# Reading a minibinder's interface, swap by swap

The surface this binder covers is largely helical: a greasy stretch of phenylalanine, leucine and alanine, next to a patch where charged side chains flank small and hydrophobic ones. It belongs to a methyltransferase type 11 domain-containing protein from an Acidobacteriota bacterium. Every structure and binding outcome here comes from computation, with nothing measured.

The target: MAAVQRLMRRKAIFLFFVFFPFAALAQSARDNADDAERLVKALDLRAGSVVGEIGAGSGELTVLLAKAVGETGRLFSNELNAERRAEIASAAAAAGLKNVVIVEGAPADANLPEGCCDAVFMRNVYHHFADPPSMNGSLFRAVKPGGRIAVMDFAPSGPESETPAGRAEQTHHGVSAASVARELRAAGFIDDTSEHVRGGMFIVVARRPSTP

The starting 64-residue minibinder: MEEERERRPLSKEQMDEAVRQLESIPNDDALLLTLRKIVKQMPNPRDAERLQRAAAEILERRKR

In silico complex, binder last:
Amino acid sequence: MAAVQRLMRRKAIFLFFVFFPFAALAQSARDNADDAERLVKALDLRAGSVVGEIGAGSGELTVLLAKAVGETGRLFSNELNAERRAEIASAAAAAGLKNVVIVEGAPADANLPEGCCDAVFMRNVYHHFADPPSMNGSLFRAVKPGGRIAVMDFAPSGPESETPAGRAEQTHHGVSAASVARELRAAGFIDDTSEHVRGGMFIVVARRPSTP
Amino acid sequence: MEEERERRPLSKEQMDEAVRQLESIPNDDALLLTLRKIVKQMPNPRDAERLQRAAAEILERRKR
């Protein structure tokens, strides 16, 4: 009796721990697919679109969006970390992509070509901007007149930091959609909207004004 | 000995779960990115090959 119950509990515990990595990775993949589809719609991305990505990480959205804009489009994938830039390059190569341009970012400059992009996006990156006016100014110059920017990030669980630099700190980790929208407006973006995505995560979309 | 321990094959239940999790990913490119991550973490090359074949079958069925 007791030995059988202990064996059954050991099997349950073992199966539980073994299955967590696959389930978590698959959930992350479903979230990436959902986020990519949301960004394509929000930014009106089409075959041939040129899009900039800030803080690409390991290149999951890089691959998905580079596929979405097709061979005639282009994705500038910005990342500060050299090891992550190598991961992006490897992921793009493994997917057979030739339309990904990897860019070394800077803390206050996206390093995207001026007027390059029909749209720019980022996910879980904005709250790391210690100097939003400078970074957003570089993004404004990179987005074509009439083009769009999308910021996906998460609100802090407690009070928002009083300073941009504090948004990366553990006690105030995150940024509100309202702060993102206000700061994008200060950089010259207009017609901002925000929506809930999942959990504490939101998307803010805004547009660079058209020129006459 | 460490190499032998690291090469222990997945059980049938573990492999079936991995396949179910991959099949739950609706986007083919997201599935392939996830497959690449999983395969890198698999110490047993036979398990990696089995999972890659299962993923290829999933993707073929989606082409219809």

In the starting model, binder L10, A18, Q21 and I38 gather around target F22, while the binder's third helix reaches target L25, E60, V63, L64 and K67. Each variant is built on and compared with the template, the best design so far.

## 1. How does S24L change binding?

It sharply erodes predicted binding. Binder S24, in the second helix, hydrogen-bonds to target R30. Leucine has no hydroxyl to offer and adds bulk, which may explain why the variant finds no reliable placement on the target.

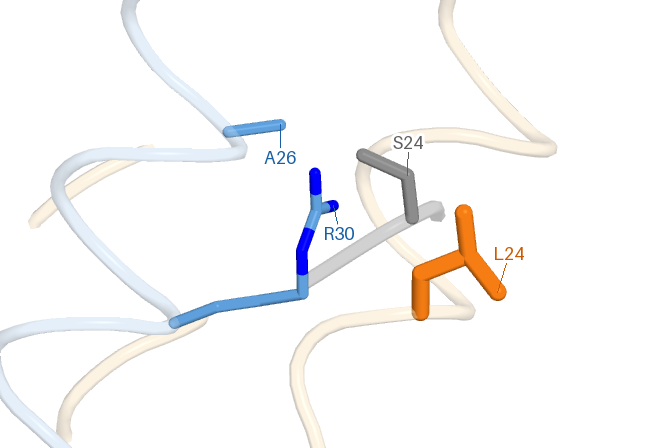
Binder swap S24L near target A26 and R30, with the old side chain gray, the new one orange and target residues blue. Here and below, any dashes link polar atoms that lie close in one sampled model; the text follows the consensus of the predictions, so the two can differ.

## 2. Does A18K+I25T weaken the interaction?

Yes, the modelled interaction is much weaker, and its geometry becomes uncertain. Binder A18 sits against target F22, and the binder's loop residue I25 covers target A26 and A29. Both swaps bring polarity to nonpolar contacts, so either could be responsible.

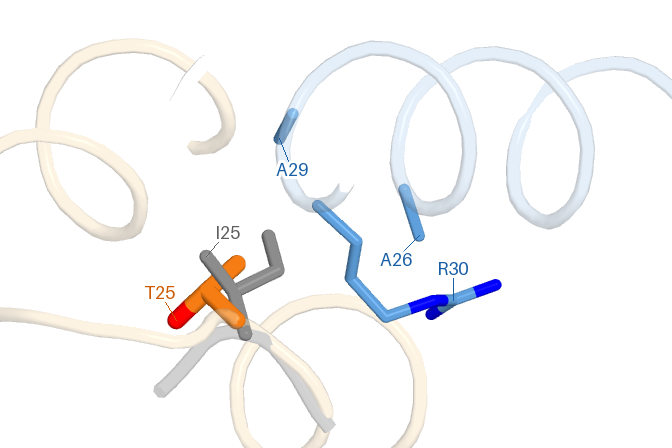
I25T with target A26, A29 and R30, the variant overlaid on the earlier design's pose.

## 3. Is S24W+L33Y at least as good as the template?

No, it is predicted to fall far short, with no convincing docked arrangement. Tryptophan removes the serine hydroxyl near target R30, while tyrosine replaces a binder leucine resting on target E60 and V63. Losing the serine was already costly alone, so this says little about tyrosine.

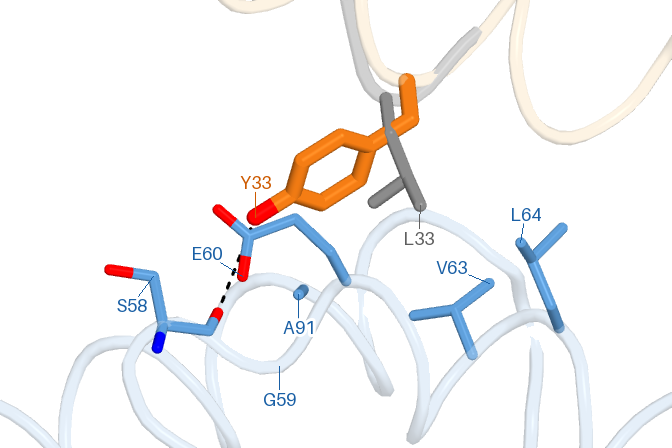
L33Y with target S58, G59, E60, V63, L64 and A91.

## 4. What does L10M+E17K do to binding?

It lowers predicted binding and leaves the binder's position unsettled. Binder L10 touches target F22 from a loop, whereas binder E17 has no consistent partner. The more flexible methionine might fit less snugly, or the charge reversal might hurt; the pair cannot separate these.

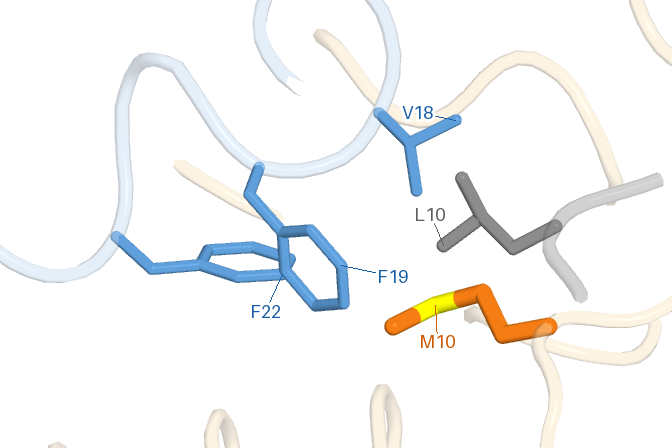
L10M beside target V18, F19 and F22.

## 5. Does Q21F loosen the binder's hold?

Yes, the computed hold is far weaker. Binder Q21 lies against target F22, A23 and A26, seemingly good company for phenylalanine. Yet no dependable complex emerges, suggesting that a rigid ring is too large for this spot between helices.

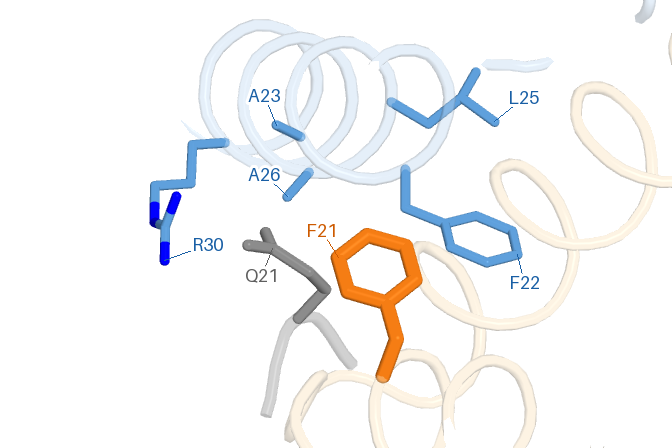
Q21F among target F22, A23, L25, A26 and R30.

## 6. Can E13L keep up with the template?

No, its predicted binding falls short. Binder E13, in the second helix, makes no lasting target contact, and the leucine variant cannot be placed with confidence. The contacts offer no explanation.

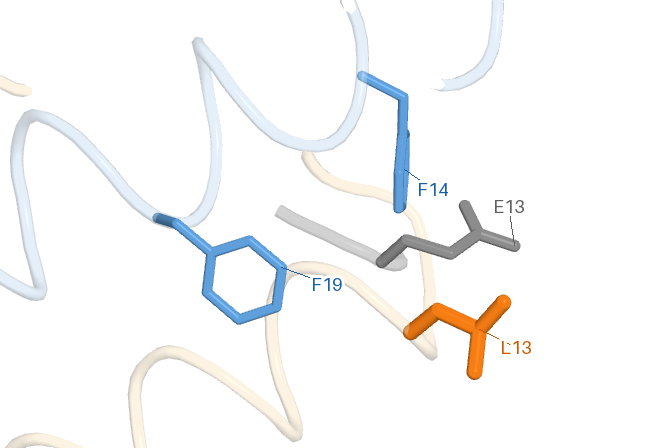
E13L with target F14 and F19.

## 7. How does E13Y affect binding?

It cuts predicted binding severely, again without a well-defined complex. Both leucine and tyrosine remove a negative charge from binder position 13 and add hydrophobic surface. The glutamate may therefore help indirectly, through overall charge or the stability of its helix.

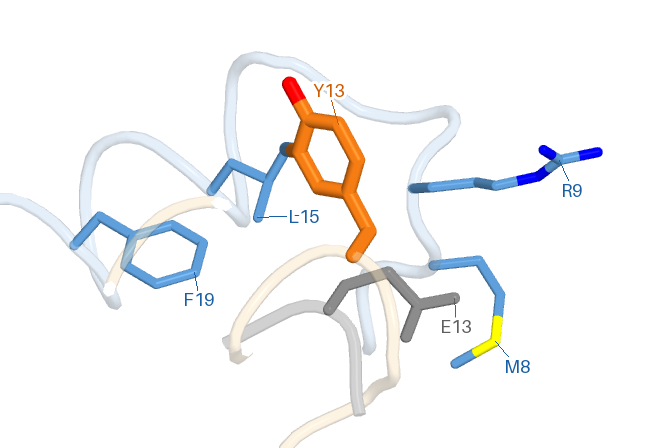
E13Y with target M8, R9, L15 and F19.

## 8. Is the interaction weaker with D29Y?

Yes, it is predicted to be much weaker. Binder D29, in the third helix, lies against target K67 and forms a salt bridge with it. Neutral tyrosine cannot supply that charge pairing, a likely reason the model no longer settles on a binding mode.

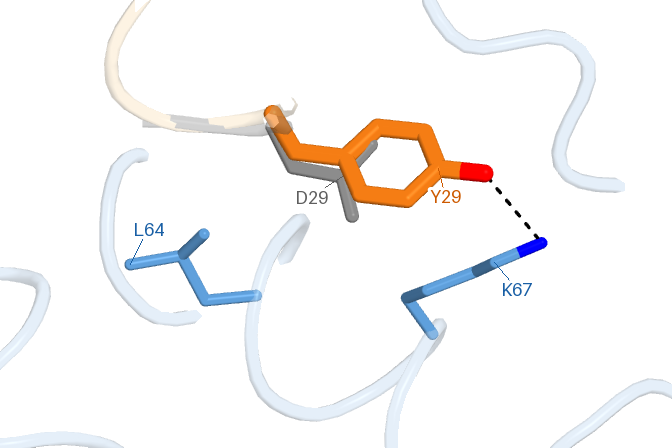
D29Y beside target L64 and K67.

## 9. Does I38M measure up to the template?

No, it falls well short in the prediction, and its docking is uncertain. Binder I38 presses on target F22 from the third helix. Methionine is also hydrophobic, but longer and unbranched, so its shape may suit this template's packing less well.

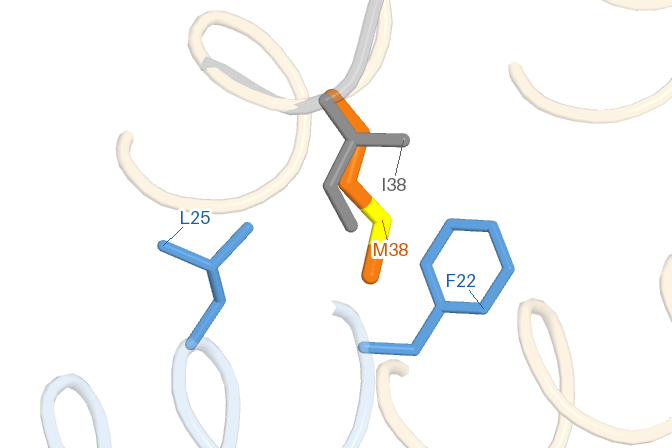
I38M with target F22 and L25, the variant superimposed on the earlier design's pose.

## 10. What happens to binding with K37E?

Predicted binding drops steeply, and no trustworthy pose remains. Binder K37 forms a salt bridge with target E60. The swap puts two negative groups where opposite charges met, probably turning attraction into repulsion.

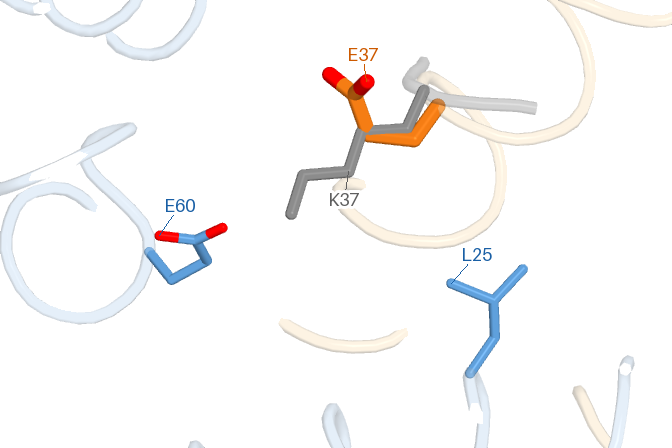
K37E near target L25 and E60.

## 11. Does L33F weaken the interaction?

No, the modelled interaction tightens. Binder L33 touches target E60 and V63; phenylalanine keeps both and adds G59 and A91. Those small residues plausibly leave a hollow that a flat ring fills better. Binder I38 also picks up target L25, and L33F joins the template.

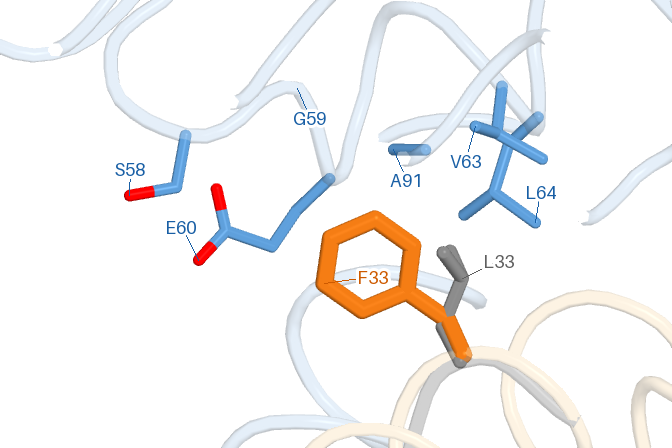
L33F among target S58, G59, E60, V63, L64 and A91.

## 12. Does F33H clear the bar set by the template?

No, its predicted binding is far poorer, with no clear placement. Histidine keeps a ring at binder position 33, but a smaller, more polar one. The site formed by target G59, E60, V63 and A91 appears to prefer hydrophobic bulk, as leucine and phenylalanine provide.

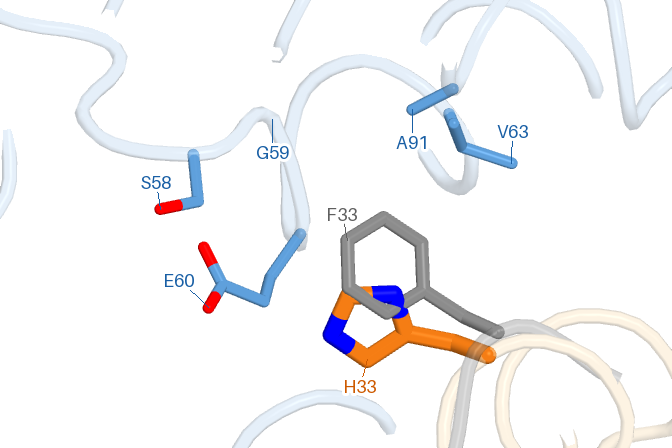
F33H with target S58, G59, E60, V63 and A91, the variant laid over the earlier design's pose.

## 13. How does Q14I change binding?

It erodes predicted binding. In this template binder Q14 touches target V18, and isoleucine extends that contact to target F14 and F19. The wider contact does not explain the loss, though isoleucine's branching close to the backbone may suit the binder's helix less well.

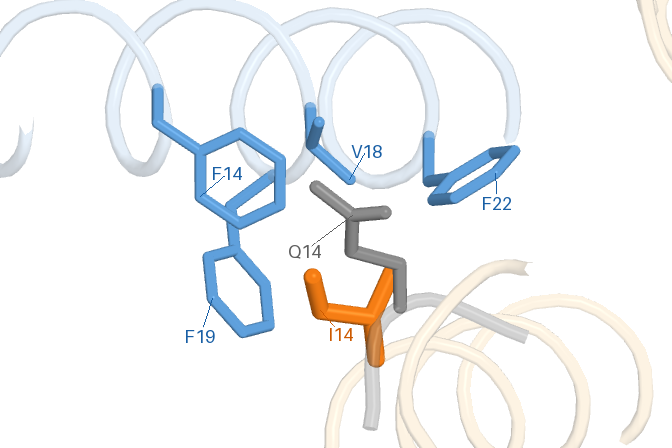
Q14I with target F14, V18, F19 and F22.

## 14. Does E17R cost the binder any grip?

Yes, the expected loss is large. Binder E17 now rests on target F19, and arginine does the same, so the contacts leave the result unexplained. The earlier variant containing E17K also fared worse, which hints that positive charge is unwelcome here.

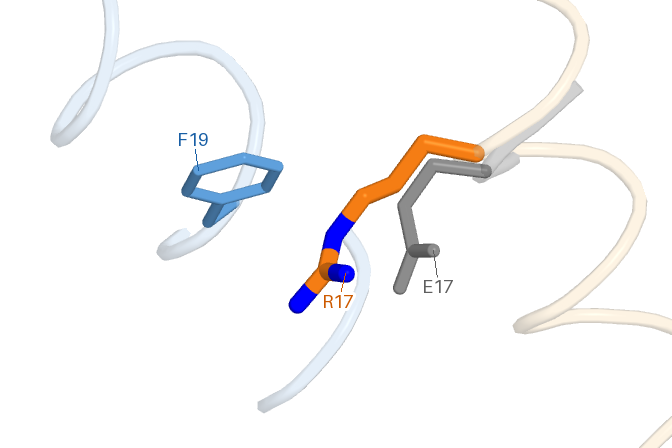
E17R beside target F19.

## 15. Is Q21A at least a match for the template?

Yes, and it surpasses it in predicted binding. Alanine at binder position 21 keeps the contact with target F22 but gives up A23 and A26. Elsewhere, binder E17 gains target F22 and binder K37 gains target L25, while binder A30 leaves target L64.

Given the result with phenylalanine, a small, helix-friendly residue may let the surfaces settle together more comfortably. Q21A is carried forward alongside L33F.

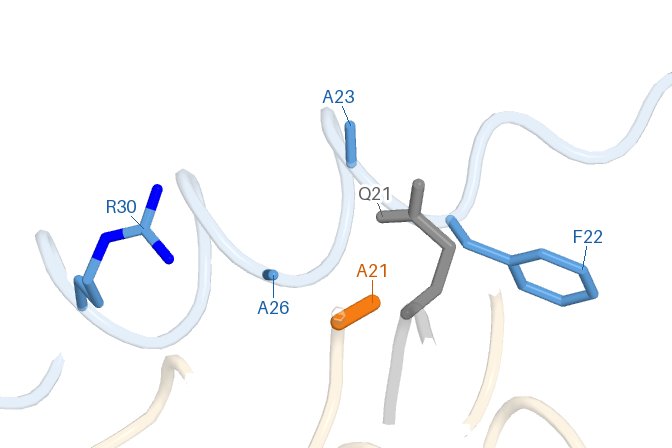
Q21A with target F22, A23, A26 and R30.

## 16. What is the effect of S24Q on binding?

Predicted binding declines. A hydrogen bond from binder position 24 to target R30 survives, but now involves the backbone. Every replacement tried here is larger than serine, so compactness may matter along with polarity.

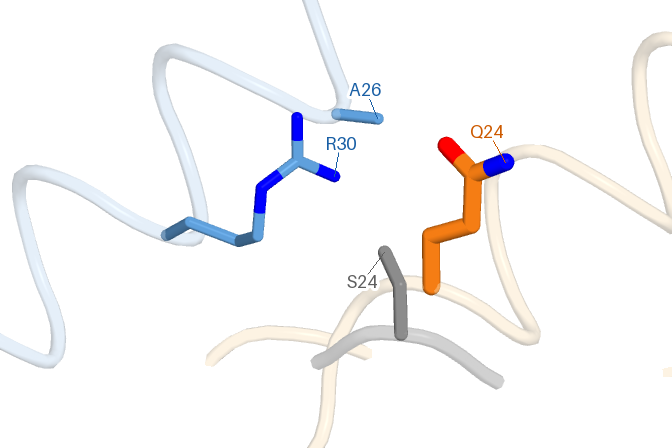
S24Q near target A26 and R30.

## 17. Does I38M+M42V weaken the interaction?

No, the computed interaction strengthens, and both swaps enter the template. Binder I38 touches target F20, F22 and L25 at this stage, while methionine keeps only F22. In the loop that follows, binder M42 has no regular partner and valine only grazes target F22. Binder K37 also loses target L25.

These thinner contacts do not account for the gain. I38M alone did badly in the starting design, so its effect may depend on V42 or on the swaps adopted since. Neither member of the pair can be credited alone.

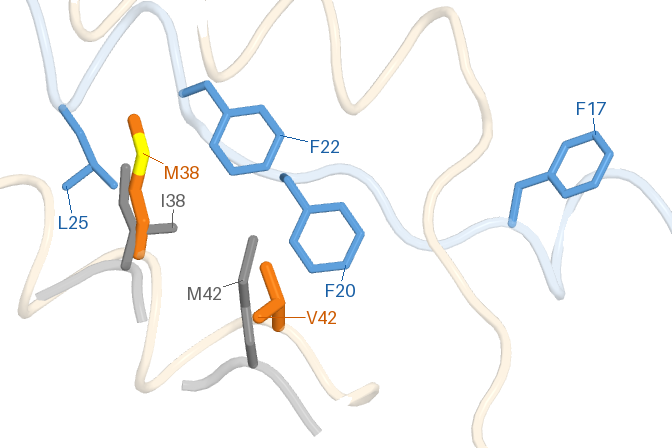
I38M+M42V with target F17, F20, F22 and L25.

## 18. Does T34L hold its own against the template?

No, it is predicted to fall short. Binder T34 sits on target L25, and leucine reaches A26 and A29 as well. However, binder P26 loses target R30 and binder A30 loses target A29. The larger side chain may win its contacts by displacing its neighbours.

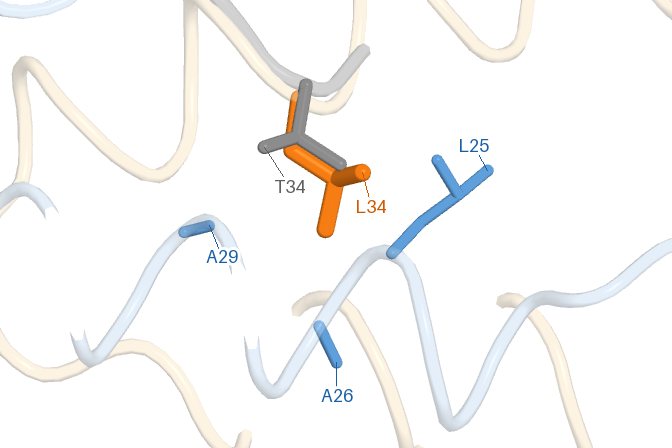
T34L with target L25, A26 and A29.

## What this target wants from a binder

The best design overall carries Q21A+L33F+I38M+M42V. Its predicted binding is far better than the starting design's, and its interface is modelled with confidence.

Its sequence: MEEERERRPLSKEQMDEAVRALESIPNDDALLFTLRKMVKQVPNPRDAERLQRAAAEILERRKR

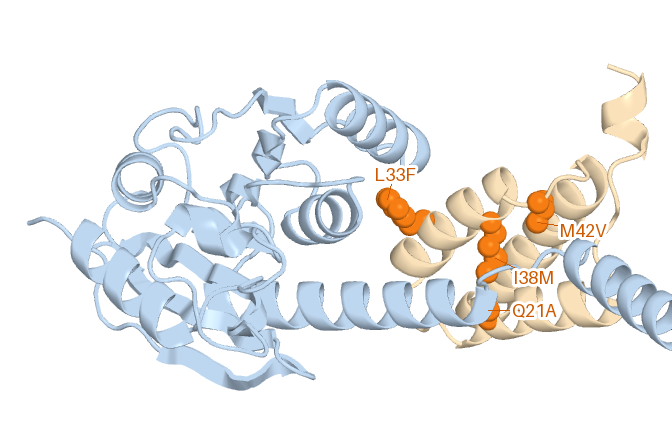
The whole final complex, with the target pale blue, the binder pale orange and side chains that differ from the start as orange spheres.

The predictions favor a nonpolar cluster around target F22, supplied by binder L10, A18, A21 and M38, with position 21 kept small. Methionine at 38 is supported only together with V42 in the later template. At binder position 33 they favor phenylalanine, a hydrophobic ring against target G59, E60, V63 and A91. Binder I25 covers target A26 and A29, and the modestly sized binder T34 is preferred to leucine against target L25.

The favored polar contacts are binder D29 with target K67, binder K37 with target E60, and the compact binder S24 with target R30. Binder R36 also hydrogen-bonds to target S90 in the final model, though no variant tests it.

The models argue against breaking either salt bridge, adding bulk at binder positions 21, 24 or 34, or putting histidine at 33. They also favor keeping binder E13, Q14 and E17. Extra contact alone is a poor guide here: Q14I and T34L each touch more of the target at the swapped position, yet both are predicted to bind less well.